Scientist: The target is ScpB, a subunit of the bacterial SMC-Scp complex: MSKTIKTLTALLMISDGPESKKSLCEKFEIDNEELESLISEINNSFQENNYGFYIKTTSNNIDLCIVDDVNKELSDKLPESVLKGLSTPALETLAIIAYEQPVTKLKISEIRGVDSDSSIKTLESRGLIEKGGELEIPGGPILYKTTELFLQKMGIGNLEDLPRIGSLFEIKEEE

The starting design is a 65-residue minibinder: MIIEFKPDIDLHGFPPEVLLIFLVYLAYKVREYSNFDEESLEKFKKFYERVERIIKEKEEEEKRQ

Predicted complex (target, then binder):
Amino acid sequence: MSKTIKTLTALLMISDGPESKKSLCEKFEIDNEELESLISEINNSFQENNYGFYIKTTSNNIDLCIVDDVNKELSDKLPESVLKGLSTPALETLAIIAYEQPVTKLKISEIRGVDSDSSIKTLESRGLIEKGGELEIPGGPILYKTTELFLQKMGIGNLEDLPRIGSLFEIKEEE
Amino acid sequence: MIIEFKPDIDLHGFPPEVLLIFLVYLAYKVREYSNFDEESLEKFKKFYERVERIIKEKEEEEKRQ
Repeated sequence: MSKTIKTLTALLMISDGPESKKSLCEKFEIDNEELESLISEINNSFQENNYGFYIKTTSNNIDLCIVDDVNKELSDKLPESVLKGLSTPALETLAIIAYEQPVTKLKISEIRGVDSDSSIKTLESRGLIEKGGELEIPGGPILYKTTELFLQKMGIGNLEDLPRIGSLFEIKEEE
Repeated sequence: MIIEFKPDIDLHGFPPEVLLIFLVYLAYKVREYSNFDEESLEKFKKFYERVERIIKEKEEEEKRQ
């Protein structure tokens, strides 16, 4: 029981976003009732010790989340590098969005050469990107852009403060 | 047509988080260009290493504060 709690909390800490209850039950060889019991025990311990995080559950998923009042405080202060907590796929996706926005999932996946659904969900859950295109063209493709939180975490005032890529390349015509 | 890599940019004015995002995206742009000459590839590799070093230096400076 306590070894399972250690492994489950560690898994959630390194996860790129919500984990499936079904997948977790399979990994830990437990049923859903046992999983819910573990989650309740962990959350009681987090609350009893006044920790700033908890396990959030939905019908099918669980995720390690920051308590609402702490989350608001951290967003205002920008005290840590959010990029070090991102997986390589999430970092790659964020970089592409930062420079290509407004951009579709299909374009992101084309540039990366792999599917980007999980990375996009992670970045949305972290508040670093948001949908922008649904308001521009009804029925059109979903477009993604970075948020004000992204600018705050990057330590820049606007997107134009990002280094310009085009100035690093010169096209030469040879006859 | 030939694409030449000319890294004329002041890197020290950017936060390390910005440099990391920049470097990751730059690697994709370099991959995109199929007509990149060998000299420019070597310049890019040296630039990449320089940016990584600057990021590391800036992160160490932040720890000391």

Where do they meet?

Colleague: The binder's first helix lies across the target's helical surface from L91 to E100 and against its P163, I165 and L168. The binder's opening strand pairs with the target's strand from F169 to K172. Every structure and binding effect here is computed by a prediction model, not measured.

Scientist: The first step changes the binder: F to A at position 14, L to F at 20, F to L at 22 and E to D at 59. What is the verdict?

Colleague: Very unfavourable; predicted binding drops sharply. Binder F14 and F22 originally share target P163, while binder L20 meets target L83 and L91. Shrinking both rings may strip away hydrophobic support, but no reliable pose emerges to show it. The starting design remains the current lead, on which each step builds.

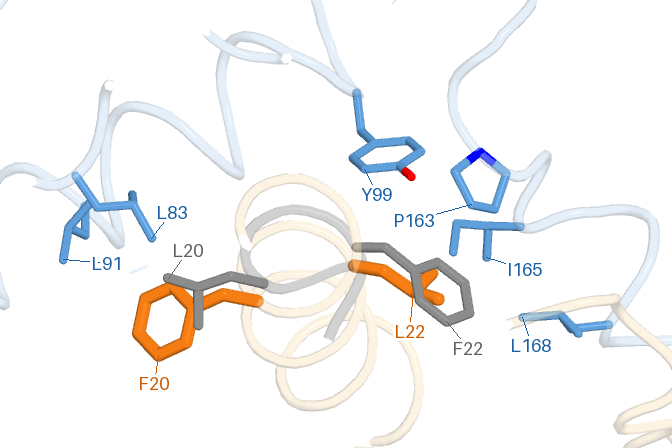
Binder F to L at 22 and L to F at 20 near target L91 and P163, with old side chains gray, new ones orange and target residues blue. Here and below, any dashes link polar atoms that lie close in one sampled model; the text follows the consensus of the predictions, so the two can differ.

Scientist: Is it bad news to change I to F at position 9, F to E at 14, Y to M at 25 and R to Y at 31?

Colleague: Yes, predicted binding suffers badly, and the binder's placement is again uncertain. Position 14 puts a charge where a ring covered the target's nonpolar P163, and position 25 gives up the hydroxyl that bonds to target E100. Either could contribute.

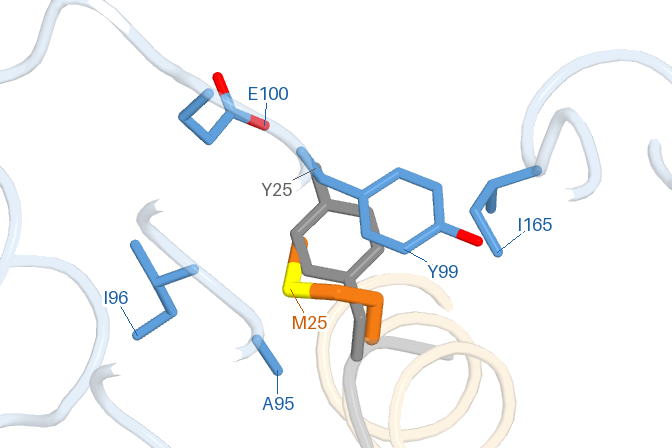
Binder Y to M at 25, with target Y99 and E100.

Scientist: Is binding lower or higher after K to H at position 6, L to A at 20, Y to H at 25 and L to F at 26?

Colleague: Lower, in the prediction. Binder A20 no longer reaches target L83 and L91, and binder H25 still bonds to target E100 but loses I96. Position 6 trades its salt bridge with target E170 for a hydrogen bond, while position 26 keeps its partners. Reduced hydrophobic coverage is a plausible cause.

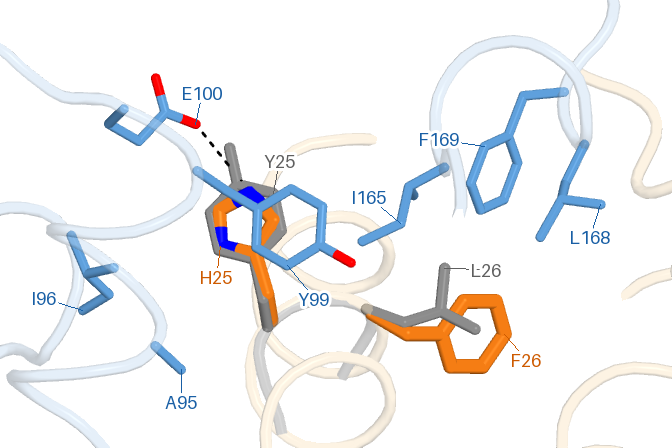
Binder Y to H at 25 and L to F at 26, with target I96, E100 and F169.

Scientist: Suppose we have P to T at position 15 and E to Q at 17. Is this a poorer binder?

Colleague: No, it is predicted to be about as good. Binder T15 adds a hydrogen bond to the backbone of target M154, and binder Q17 stays against target L83 and M154. The extra bond brings no evident gain, so neither replacement is kept.

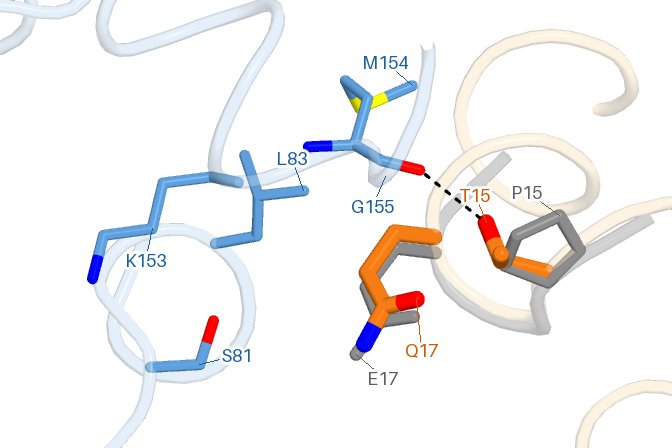
Binder P to T at 15 and E to Q at 17, with target L83 and M154.

Scientist: Do I to L at position 2 and F to Y at 5 reduce the hold?

Colleague: Yes, the modelled hold is greatly reduced. On the strand, position 2 keeps its backbone bond to target K172 but loses E174, and position 5 keeps target F169 but loses L168. The added hydroxyl may fit that oily patch poorly, though the two replacements are not separated.

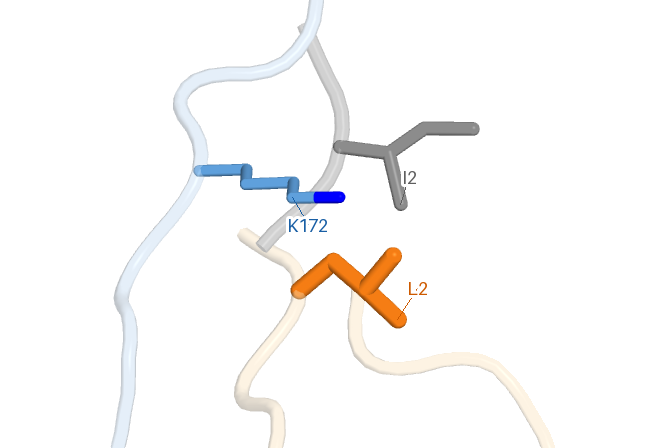
Binder I to L at 2 beside target K172, with the old binder laid onto the new pose.

Scientist: How would you judge E to N at position 4, F to L at 14, Y to H at 28 and V to R at 30?

Colleague: Neutral; predicted binding is flat, and the current lead stays. Binder N4 loses the salt bridge to target K172 but preserves backbone pairing, and binder L14 still covers target P163. Position 28 retains only target I111, and position 30 just grazes target F169. New contacts elsewhere, such as binder L11 on target P163, may compensate.

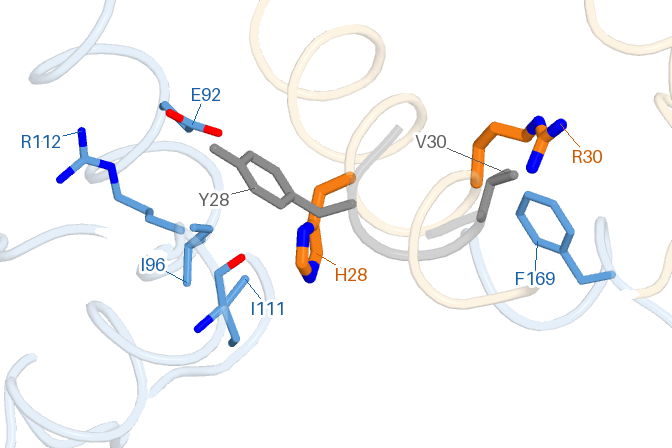
Binder Y to H at 28 and V to R at 30, with target I111 and F169.

Scientist: Does binding suffer with M to S at position 1, I to T at 3, F to Y at 14 and Y to Q at 33?

Colleague: Yes, it is expected to. The pose shifts and the strand pairs differently, with position 1 taking over the backbone bond to target K172 from position 2. Positions 3 and 33 both leave target F169, which suggests a cost to disturbing that ring's hydrophobic surroundings.

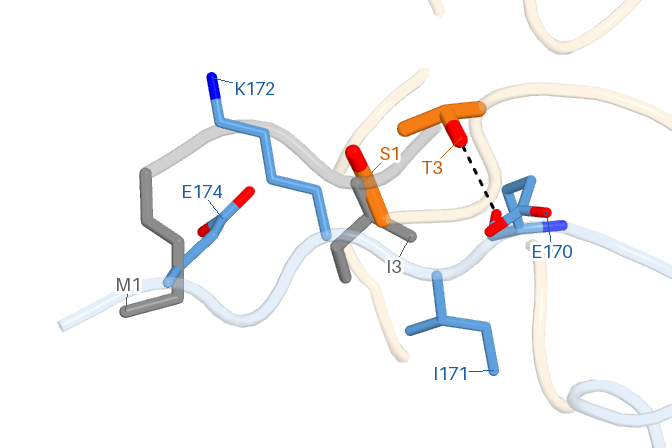
Binder I to T at 3 and M to S at 1 near target E170 and K172, with the old binder laid onto the new pose.

Scientist: Which way does binding go after E to V at position 17 and I to M at 21?

Colleague: Down, by the prediction. Position 17 keeps its partners, but position 21 loses target L83 and Y99 while retaining L94, A95 and M154. Flexible methionine may fill this hydrophobic patch less snugly than branched isoleucine, although the valine could also matter.

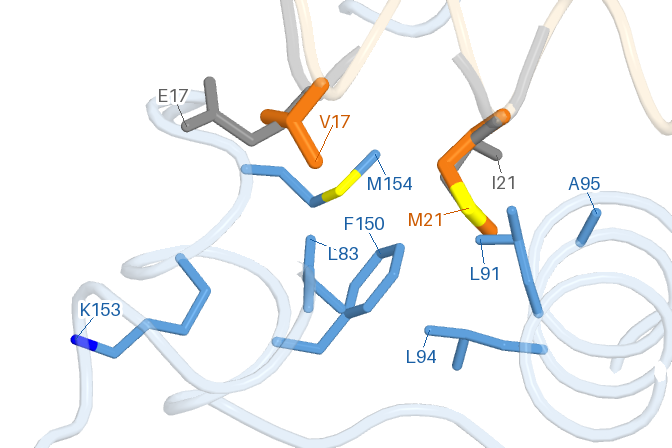
Binder I to M at 21 and E to V at 17, with target L83, L94 and M154.

Scientist: With F to Y at position 14 and Y to F at 28, would the binder be poorer?

Colleague: No, it is predicted to be better, and becomes the current lead. Binder Y14 still rests on target P163. Binder F28 loses the hydrogen bond to target E92 but stays against E92, I96, I111 and R112. Perhaps that bond does not repay taking a hydroxyl out of water, but the contacts do not reveal which replacement helps.

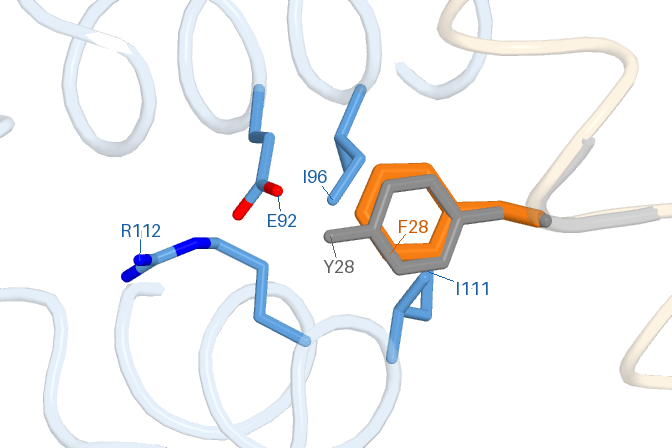
Binder Y to F at 28, with target E92, I96, I111 and R112.

Scientist: Is the hold reduced by I to L at position 21, L to Q at 26, F to E at 28 and E to R at 59?

Colleague: Yes, severely, in the prediction. Binder E28 loses most of the ring's packing and sits near target E92, another negative charge. Polar Q26 on the binder gives up target I165 and F169, and position 59 loses the current lead's salt bridge to target K84. Repulsion and lost packing probably add up.

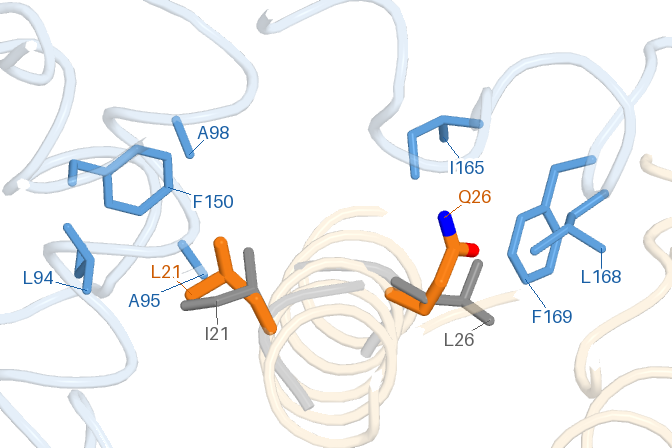
Binder I to L at 21 and L to Q at 26, with target L94, I165 and F169.

Scientist: What is your verdict on E to S at position 4, F to L at 22, F to W at 28 and Y to L at 33?

Colleague: Unfavourable; computed binding goes down. Binder L22 keeps target P163 but misses I165 and L168, while binder W28 holds only target R112. Leucine may be too small for its spot, and tryptophan awkwardly shaped for its own. Position 4 also loses its salt bridge.

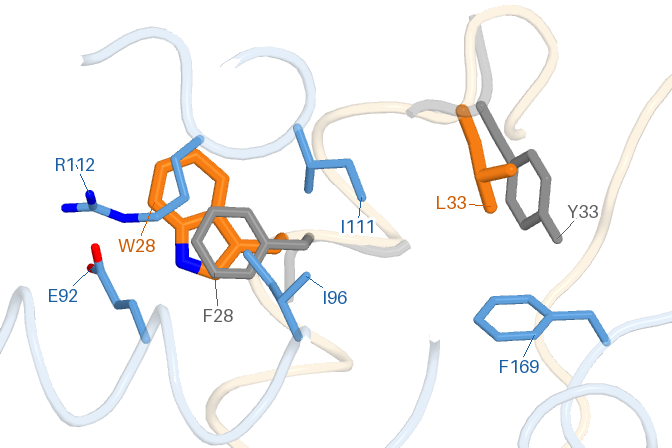
Binder F to W at 28 and Y to L at 33, with target R112 and F169.

Scientist: Are I to T at position 2 and E to Q at 17 bad news?

Colleague: No, the prediction is neutral, and they are not kept. Binder T2 preserves the backbone bond to target K172, which needs no particular side chain. Binder Q17 bonds to the backbone of target K153 and M154, but the lost salt bridge between binder E59 and target K84 may offset that.

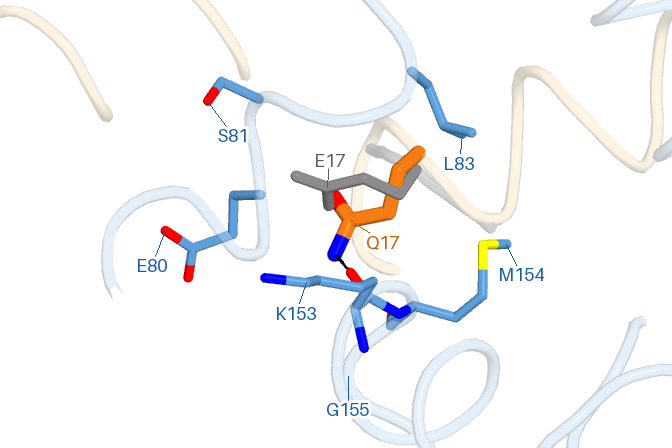
Binder E to Q at 17, with target K153 and M154.

Scientist: Is binding lower or higher after I to T at position 3 and V to I at 24?

Colleague: Neither; it is modelled as essentially the same, so the current lead stands. Binder T3 still touches target F169, and binder I24 still meets target L91, E92 and A95. Both retain a branch next to the backbone, which may preserve the fit.

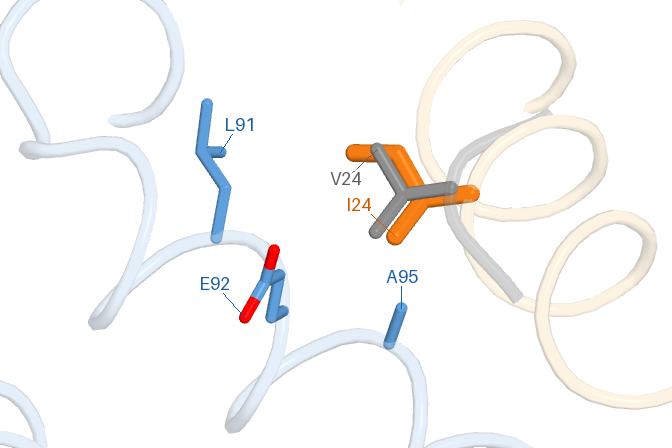
Binder V to I at 24, with target L91, E92 and A95.

Scientist: Suppose E to Q at position 17 comes with K to Y at 45. Is the binder poorer?

Colleague: No, about as good by the prediction, and neither is carried forward. Binder Q17 again bonds to the backbone of target K153 and M154, and the salt bridge to target K84 again disappears. Position 45, on the second helix, makes no lasting contact either way.

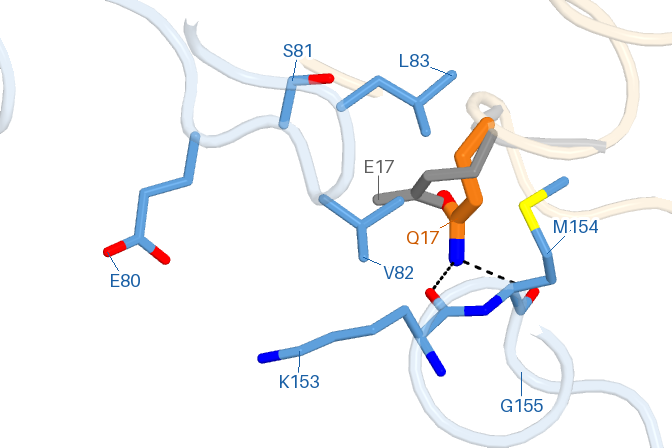
Binder E to Q at 17, with target V82, K153 and M154.

Scientist: Do M to G at position 1, I to T at 2, K to H at 6 and E to Q at 17 loosen the hold?

Colleague: No, the predicted hold becomes firmer, making this the current lead. Binder G1 leaves target I171, binder H6 replaces the salt bridge to target E170 with a hydrogen bond, and binder Q17 bonds to target M154's backbone. The replacements at 2 and 17 are neutral as a pair, which points to position 1, position 6 or the combination.

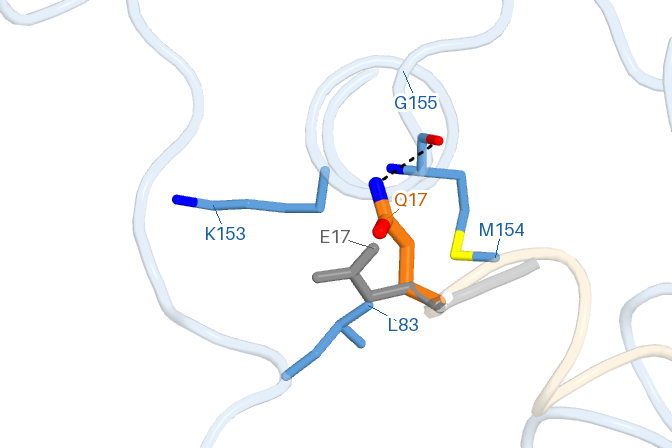
Binder E to Q at 17 near target L83 and M154, with the old binder laid onto the new pose.

Scientist: How do you rate H to Y at position 6, P to M at 7, F to Y at 22 and L to W at 26?

Colleague: Very unfavourable; modelled binding falls steeply. Position 6 loses its bonds to target L168 and E170, positions 22 and 26 both lose target L168, and binder T2 unpairs from target K172. The bulkier side chains may be prising the strands apart.

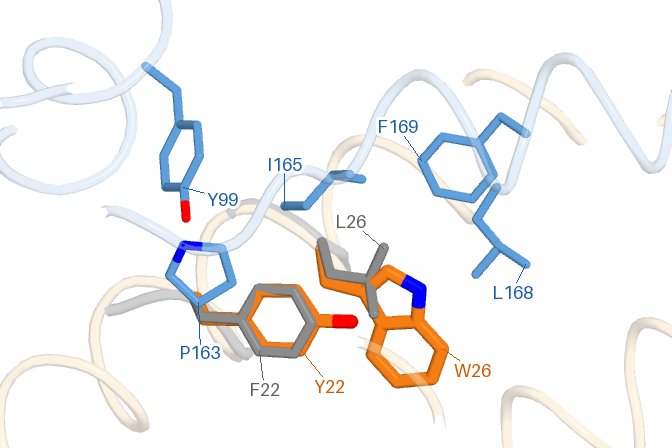
Binder F to Y at 22 and L to W at 26, with target I165, L168 and F169.

Scientist: Is it bad news to have E to G at position 4, F to R at 5, Y to F at 25 and K to Y at 29?

Colleague: Yes, predicted binding suffers greatly. The pose shifts, and backbone bonds at positions 2, 4 and 6 vanish. Flexible glycine tends to destabilise strands, and charged arginine likely substitutes poorly for a ring against target L168 and F169. Binder F25 keeps its packing but cannot bond to target E100.

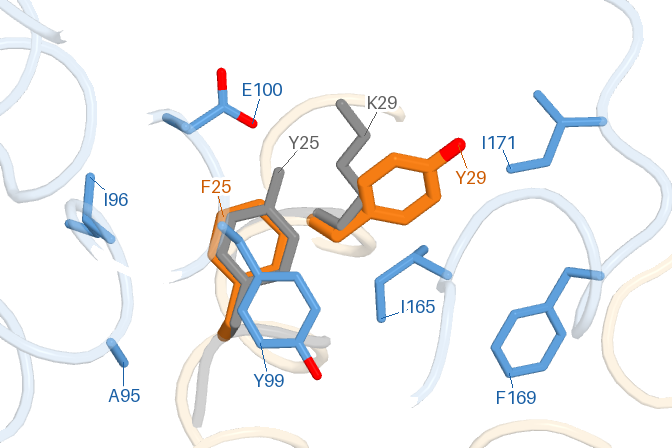
Binder Y to F at 25 and K to Y at 29, with target E100 and I165.

Scientist: Does binding rise or fall after E to Y at position 4, Y to M at 25, F to W at 28 and Q to D at 65?

Colleague: It is predicted to fall. Binder M25 keeps its neighbours but lacks the bond to target E100, and binder W28 loses target I96 and I111. These seem the likelier causes, since position 4 stays paired and position 65 has no stable target contact.

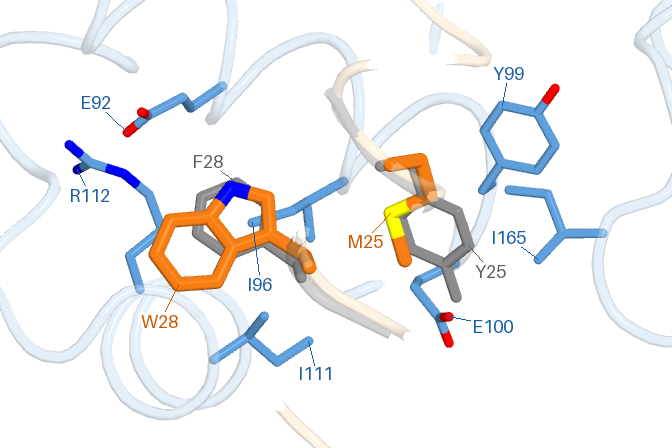
Binder Y to M at 25 and F to W at 28, with target I96, E100 and I111.

Scientist: Would Y to S at position 25, L to M at 26, E to Y at 62 and R to H at 64 make a poorer binder?

Colleague: Yes, a poorer one in the prediction. Binder S25 bonds to target A95's backbone and touches Y99, but loses I96, E100 and I165. Position 26 keeps its partners, and 62 and 64 hardly engage the target, so the missing ring is the likeliest cause.

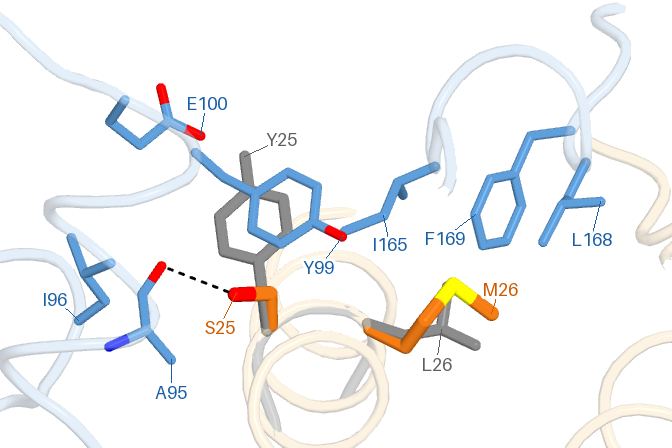
Binder Y to S at 25 and L to M at 26, with target A95, Y99 and I165.

Scientist: Which design comes out best overall?

Colleague: The one carrying G1, T2, H6, Y14, Q17 and F28, predicted to bind better than the start and with a confidently modelled interface: GTIEFHPDIDLHGYPPQVLLIFLVYLAFKVREYSNFDEESLEKFKKFYERVERIIKEKEEEEKRQ

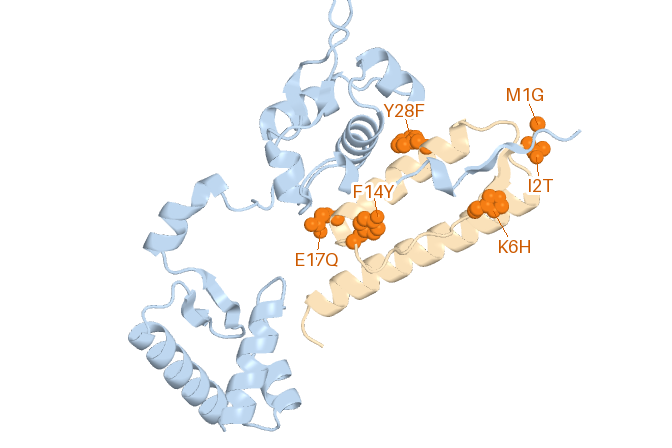
The final complex, with the target pale blue, the binder pale orange and side chains that differ from the start as orange spheres.

Scientist: So what does this target want from a binder?

Colleague: The predictions favour a hydrophobic helix face beside a paired strand, though grouped replacements make individual preferences tentative. On the binder's helix, that means aliphatic side chains at 20, 21, 24 and 26, phenylalanine at 22 against target P163, I165 and L168, and tyrosine at 25 for both packing and a bond to target E100. Phenylalanine at 28 suits target I96 and I111.

Along the strand, they favour backbone bonds from positions 2, 4 and 6, with phenylalanine at 5 against target L168 and F169. Position 14 suits a ring or leucine over target P163, and neutral hydrogen-bonding side chains fit at 6 and 17.

They disfavour combinations that shrink positions 20, 22 or 25, put tryptophan at 26 or 28, place an acid beside target E92, or disrupt the strand pairing.